# A two-helix minibinder against a BamD-like domain

This site mixes aromatic and aliphatic side chains with charged residues and exposed backbone, so a binder has to cover the greasy surface without stranding polar groups away from water. The target is an outer membrane lipoprotein BamD-like domain-containing protein from a Flavobacteriales bacterium, possibly just one domain of it.

Target sequence: MKKIKLIILLIFSLNFAFCSNSLKEIRDLYYKVNLEEKELKDFENYLLNNVKTTNPELEGYKAVLWFLKARDYYNPYKKYESFTKGKKELEFILKKYPNNIELHFLRLTIQDNLPSFLGYNNNISEDEKFIKEKVKEIKNDPDLVQRIVEYLAQKK

The starting binder, of 63 residues: EVRERMRRKIKKIREELEEYKKKMEGGNSFLFDDRWADSMAVLMMILVMEETAKEEKELKKKQ

Predicted starting complex, target first:
């Protein structure tokens, strides 16, 4: 009986550590693809094949995948379709999880780096204010805190 | 009138493209770059022209 309870506790602890490492790995791949140091297909495959649980942040990264596809498609029509889909999905997810700091950070980094004629630029001040207020409340995620602080420092 | 609205929309897209390029000048692109912005501006101009052509065709049917 004690050995079974210990095994269950160890399995639970491993799952918790795996989820925490998994999110950092998602962020690392996302940033490397943004910097053109990794192929988009590697990030897409990781998201679809290697993350077994759904959480708000994973849904967010699946939405921003469409913006990366919009960058990489050769066909101009597919570029616009992918941009429109990314916008739709990111806004849907933010309505579903309106207090999630990482989702607001994702939207900020997307909108902040788009040309105005695409018409997706109305939440920059809102997201920046939300992130500045909430970053101090992040517990046990120094990776996210570091990325937010570095981005805000560079926007100046 | 229809064509003049089209010209104004195209001019605004061009102005916003130039503003974007100035904002991104000298920095490492995060997510997007000038070539991507060029491609999207051309696409948006094409979409404006297609919508104008549809609008002109519908106006001619009413005459």
């Amino acid at each position: 009986m004690k050995k079974i309870k210990l095994i269950i506790l160890l399995i639970f602890s491993l799952n918790f550590a795996f989820c925490s490492n998994s999110l950092k790995e998602i962020r690392d791949l996302y940033y490397k693809v943004n910097l053109e140091e990794k192929e988009l297909k590697d990030f897409e495959n990781y998201l679809l094949n290697n993350v077994k649980t759904t959480n708000p942040e994973l849904e967010g990264y699946k939405a921003v995948l469409w913006f990366l596809k919009a960058r990489d498609y050769y066909n101009p029509y597919k570029k616009y379709e992918s941009f429109t889909k990314g916008k739709k999905e990111l806004e849907f997810i933010l309505k579903k999880y309106p207090n999630n700091i990482e989702l607001h950070f994702l939207r900020l980094t997307i909108q902040d780096n788009l040309p105005s004629f695409l018409g997706y630029n109305n939440n920059i001040s809102e997201d920046e204010k939300f992130i500045k207020e909430k970053v101090k409340e992040i517990k046990n995620d120094p990776d996210l805190v570091q990325r937010i602080v570095e981005y805000l420092a560079q926007k100046k | 009138e229809v064509r003049e609205r089209m010209r104004r929309k195209i001019k605004k897209i061009r102005e916003e493209l130039e503003e974007y390029k100035k904002k991104m000048e000298g920095g490492n692109s995060f997510l997007f770059d000038d070539r991507w912005a060029d491609s999207m501006a051309v696409l948006m101009m094409i979409l404006v022209m297609e919508e104008t052509a549809k609008e002109e065709k519908e106006l001619k049917k009413k005459q």

Structures and outcomes here are computed, not measured: each effect comes from comparing how predicted interfaces score.

The binder's helix 1 runs along target residues D112 to F117, its loop reaches toward target N34, L68 and T109, and its helix 2 lies across target A70 to Y80 and L114 to L118. Each mutant carries one replacement in the binder and is compared with the current lead, initially the starting design.

## Both helices along the target's N113 to L118 stretch

A41E scores far below the starting design. The alanine on helix 2 rests against target F117, whereas the glutamate finds no steady partner. A charged group is probably a poor neighbour for that ring, and a new contact between binder F30 and target Y151 does not make up the difference.

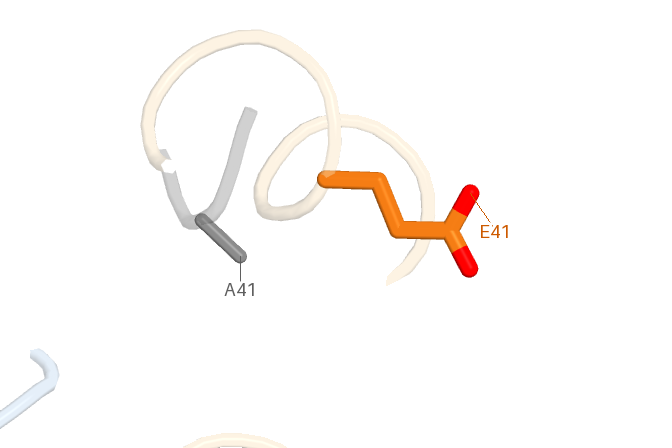
A41E, with the old binder laid onto the new pose; close-ups show the old side chain gray, the new one orange and target residues blue, though none is near enough to draw here. Only one of the repeated predictions is pictured each time, with dashes for its possible hydrogen bonds; the text goes by what most predictions agree on, which may be fewer bonds.

A41M also ranks worse, though less severely. Methionine keeps the contact with target F117, so nothing is visibly lost. Taken with the glutamate, this suggests a space that suits a side chain both nonpolar and small.

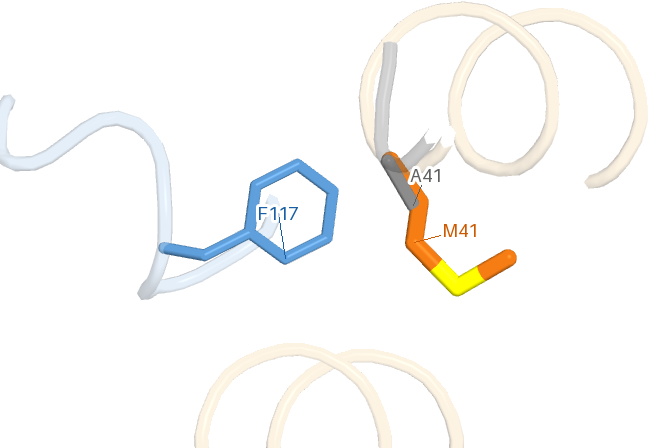
A41M beside target F117.

On helix 1, L17A comes out behind in the prediction. Alanine still touches target F117, but binder K23 loses its salt bridge to target D112, and binder M24 leaves target N113. Trimming the leucine may shift how the helix sits, with effects two turns away.

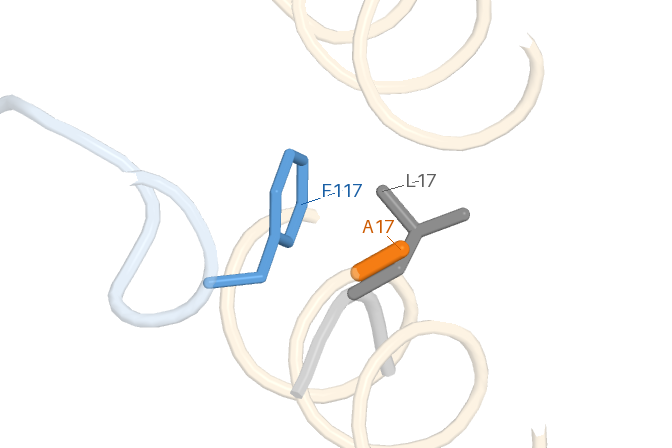
L17A with target F117.

M40F is inferior by the score. The methionine on helix 2 spans target K79, Y80, F117 and L118; phenylalanine keeps all but Y80, and binder M24 again parts from target N113. A flexible chain can presumably thread between these residues in a way a rigid ring cannot.

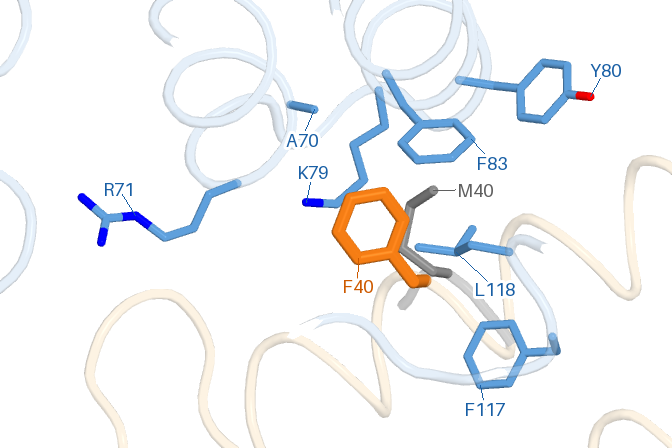
M40F among target residues including K79, Y80, F117 and L118.

Y20E is far less likely to bind, by the model. The tyrosine lies against target L114 and P115 and hydrogen-bonds to the backbone of target N113. With glutamate, the binder can no longer be placed with confidence, so there are no new contacts to read. My inference is that a carboxylate cannot stand in for a ring over this nonpolar patch.

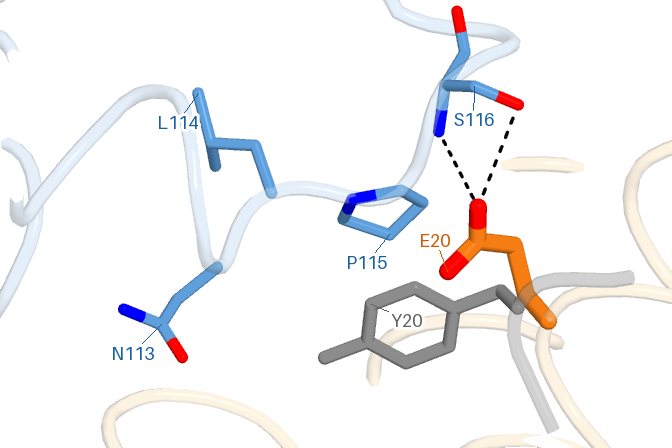
Y20E with target N113, L114, P115 and S116.

A37L ranks far worse than the current lead. The alanine only grazes target P115 and F117, while leucine presses on P115. Binder W36 gains packing against target A70, but binder M24 and F32 both lose target N113, and binder L31 stops packing against target N34. The extra bulk seems to act as a wedge, disturbing the fit around it.

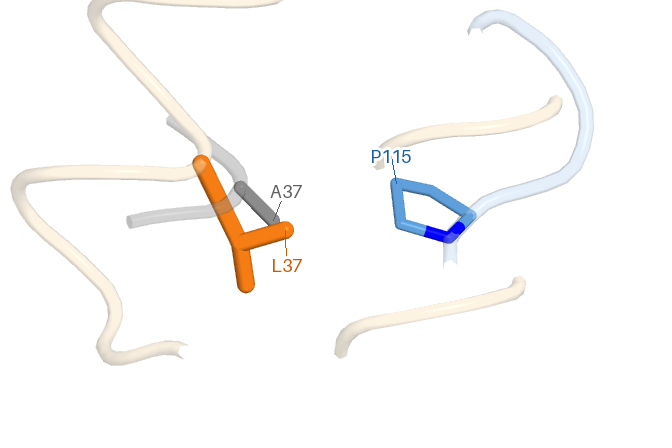
A37L next to target P115.

With I13P, the design falls far behind in the prediction. The isoleucine sits against target F117, and the proline mutant has no reliably predicted binding position. Proline lacks the amide hydrogen that a helix needs, so the damage probably extends to helix 1 itself.

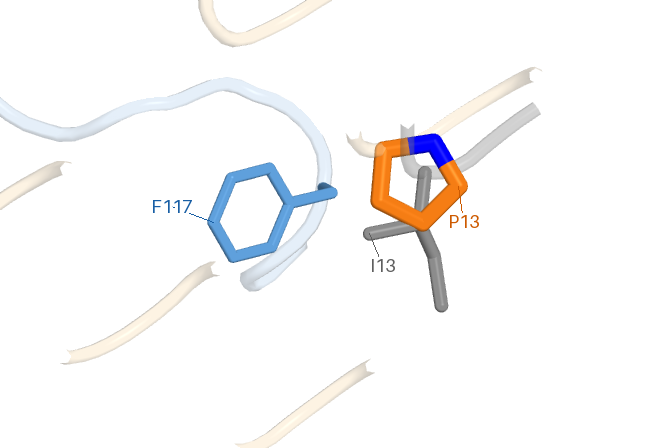
I13P and target F117.

L17F scores below the current lead. Like leucine, the new ring meets target F117, and binder W36 even picks up packing against target A70. These contacts do not explain the drop, but pairing one aromatic ring with another is evidently no automatic gain.

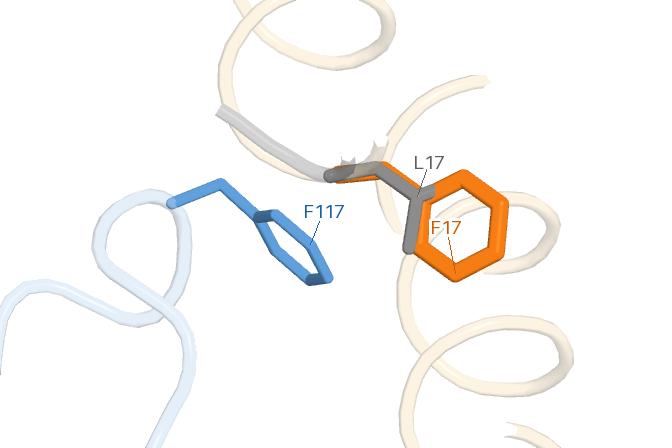
L17F alongside target F117.

I13T is less likely to bind, by the model. Threonine retains isoleucine's branched shape and its contact with target F117. It is shorter and carries a hydroxyl, however, so it probably gives the ring less nonpolar cover.

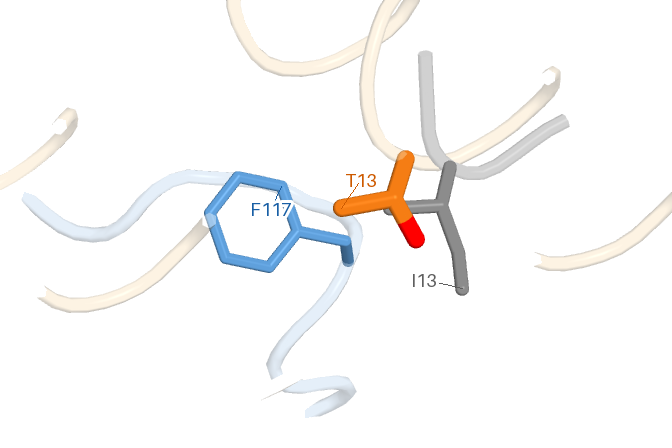
I13T shown with target F117.

L17V ranks worse as well. The contact with target F117 persists, leaving the cause uncertain. Valine has less reach than leucine and is less comfortable in a helix, and either could matter. The starting design remains the current lead.

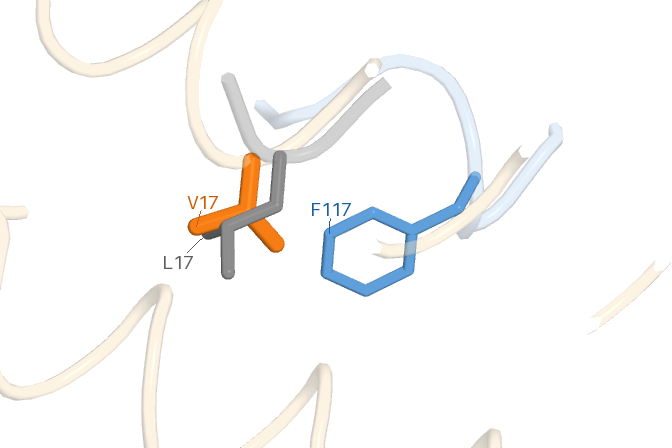
L17V near target F117.

## The loop and its flanking helices

W36F comes out ahead in the prediction and becomes the current lead. Tryptophan hydrogen-bonds to the backbone of target A70 and lies against target R71, L114, P115 and L118. Phenylalanine gives up that bond and the P115 contact, keeps the rest, and packs directly against A70. The smaller ring may seat well enough to outweigh the lost bond. Subsequent mutants are built on this F36 design.

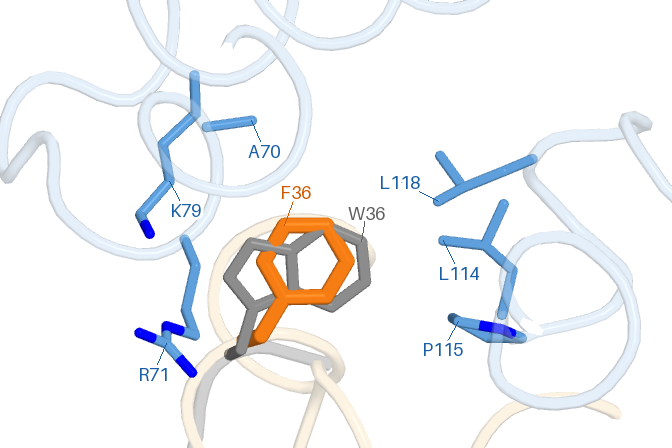
W36F surrounded by target A70, R71, K79, L114, P115 and L118.

Y20F scores about level with the current lead and is not carried forward. Removing the hydroxyl costs both the hydrogen bond and the packing with target N113, while the ring stays on target L114 and P115. Set beside Y20E, this suggests that the ring does most of the work at binder position 20.

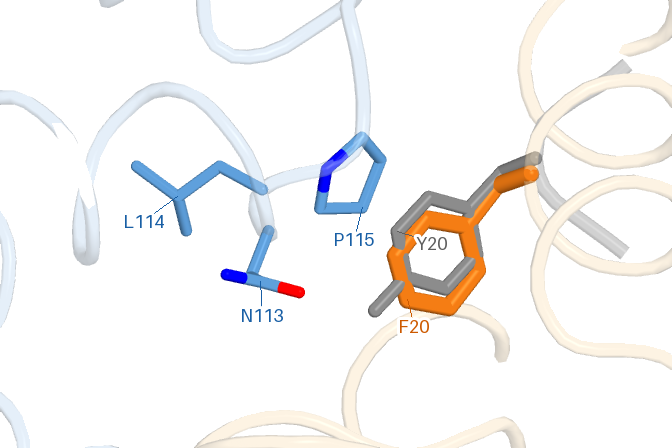
Y20F with target N113, L114 and P115.

In the loop, F30R ranks about the same, so the phenylalanine stays. Its ring touches target Y30, Y31, N34, T109 and N113, whereas arginine merely brushes target N34 and R71. The contacts do not explain this tolerance, a reminder that a residue with many neighbours can still be replaceable.

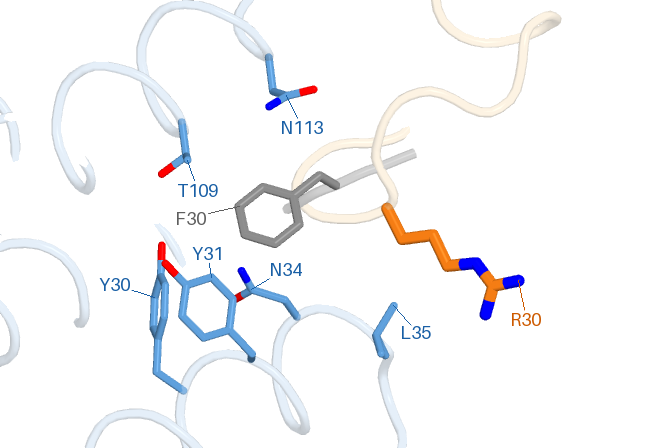
F30R amid target residues including Y30, Y31, N34, T109 and N113.

F32S is far inferior by the score. This phenylalanine nestles against target F67, N113 and L114, and serine hardly reaches even N113. Binder F30 also loses target N113, and the backbone of binder L31 loses its hydrogen bond to target R71, which now touches binder D33. The ring at position 32 probably both fills a nonpolar space and holds the loop in shape.

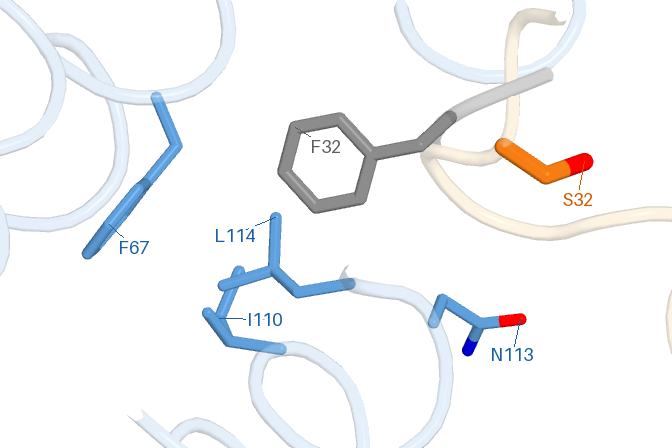
F32S with target F67, I110, N113 and L114.

F36I scores far below the current lead. Of the ring's contacts with target A70, R71, L114 and L118, isoleucine keeps only R71. Packing also lapses between binder L31 and target N34, and between binder S39 and target K79. A short, branched chain apparently cannot reach the two target leucines.

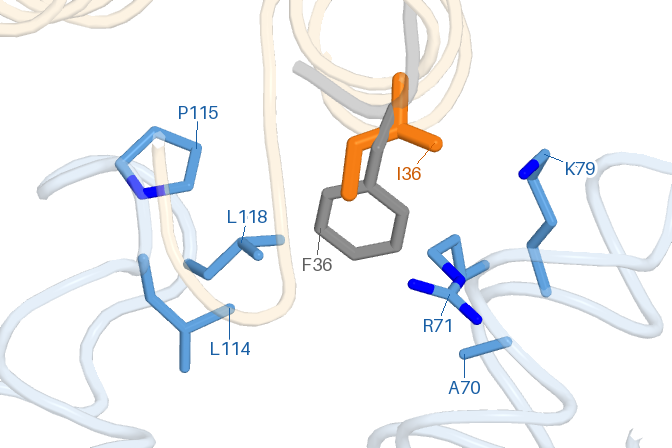
F36I among target residues including A70, R71, L114 and L118.

Back on helix 1, L17I comes out behind in the prediction. Both isomers touch target F117, so the contacts offer no explanation. Since alanine, valine and phenylalanine also trail leucine, I suspect that its particular length and branching matter.

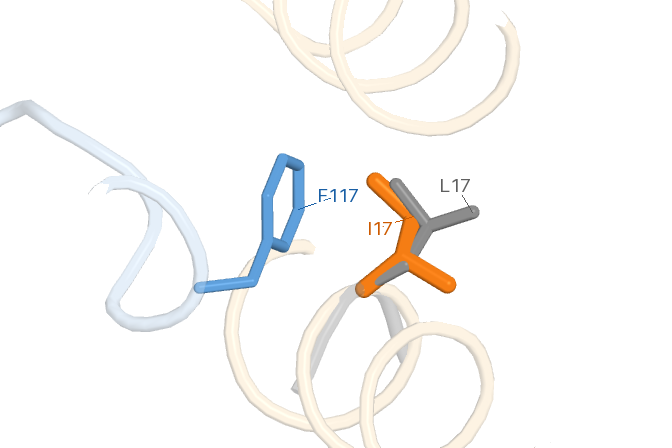
L17I beside target F117.

F36L ranks far worse. Leucine touches target K79 in place of all the ring's partners. The salt bridge from binder K23 to target D112 goes, as does the packing of binder L31 on target N34 and binder F32 on target N113. As with isoleucine, hydrophobicity alone seems insufficient without the reach and flat face of a ring.

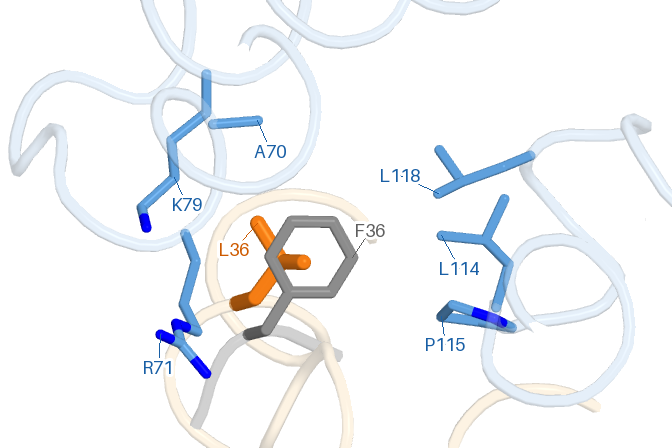
F36L with target A70, R71, K79, L114, P115 and L118.

F36R makes the design far less likely to bind, by the model. The arginine forms a salt bridge with the target's E36, but lies against the like-charged target R71 and abandons target A70, L114 and L118. The loop's contacts shift too: binder L31 trades packing on target N34 for target F67 and L114, binder F30 loses target T109, and binder F32 loses target F67. The ion pair presumably cannot repay the repulsion and the missing ring.

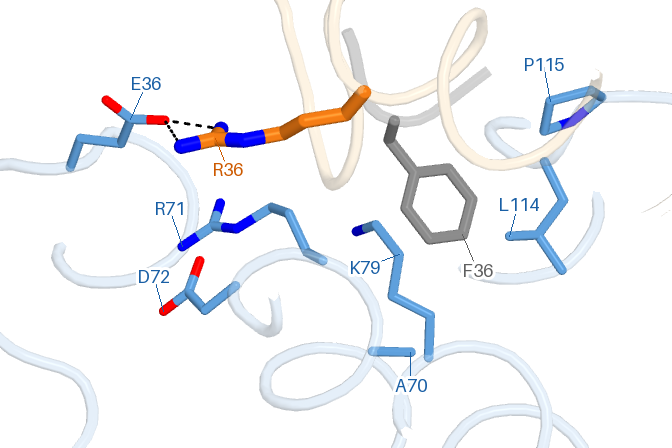
F36R with nearby target residues, including E36, R71, D72 and K79.

## Helix 2 at the target's Y80

L47F is superior by the score and takes over as the current lead. Leucine touches only target Y80, while phenylalanine reaches both Y77 and Y80. Binder M40 also gains target P76, although binder F36 lets go of target R71. The broader side chain probably helps by covering the pair of tyrosines at this end of the interface.

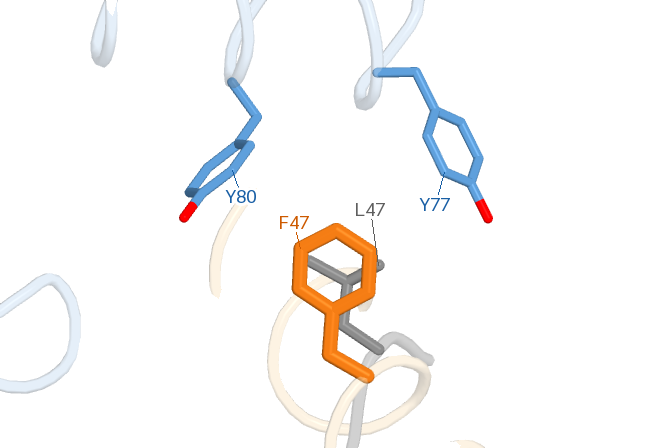
L47F with target Y77 and Y80.

## The whole interface

The best design overall is W36F+L47F. It ranks far better than the starting design, and its interface is predicted with confidence.

Final sequence: EVRERMRRKIKKIREELEEYKKKMEGGNSFLFDDRFADSMAVLMMIFVMEETAKEEKELKKKQ

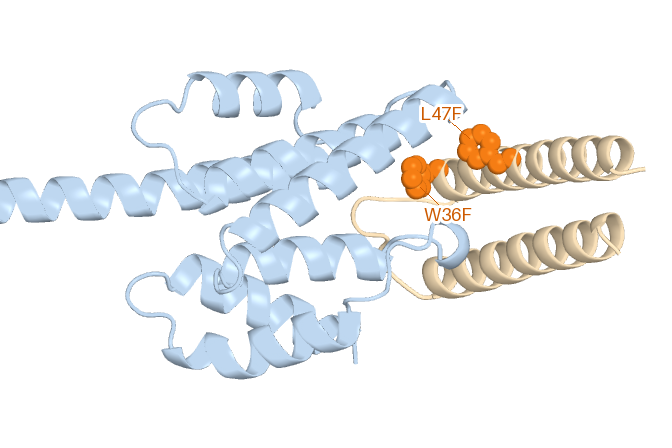
The final complex, with the target pale blue, the binder pale orange and the side chains that differ from the start as orange spheres.

The predictions favor a closely fitted nonpolar collar around target F117. On the binder, that means isoleucine at 13, leucine specifically at 17, a flexible methionine at 40, and small alanines at 37 and 41. Binder E16 and M44 also touch that ring, but their contributions are untested.

They also favor aromatic rings at binder positions 20, 32, 36 and 47. Tyrosine or phenylalanine serves at 20, over target L114 and P115. Phenylalanine is preferred at 32 against target F67 and L114, at 36 between target A70, L114 and L118, and at 47 across target Y77 and Y80. The side-chain hydrogen bonds from binder positions 20 and 36 appear dispensable, and position 30 tolerates arginine.

The changes to avoid in the binder, by these predictions, are charge at 20, 36 or 41, added bulk at 37 or 41, proline or threonine at 13, a small polar residue at 32, an aliphatic chain at 36, and phenylalanine at 17 or 40.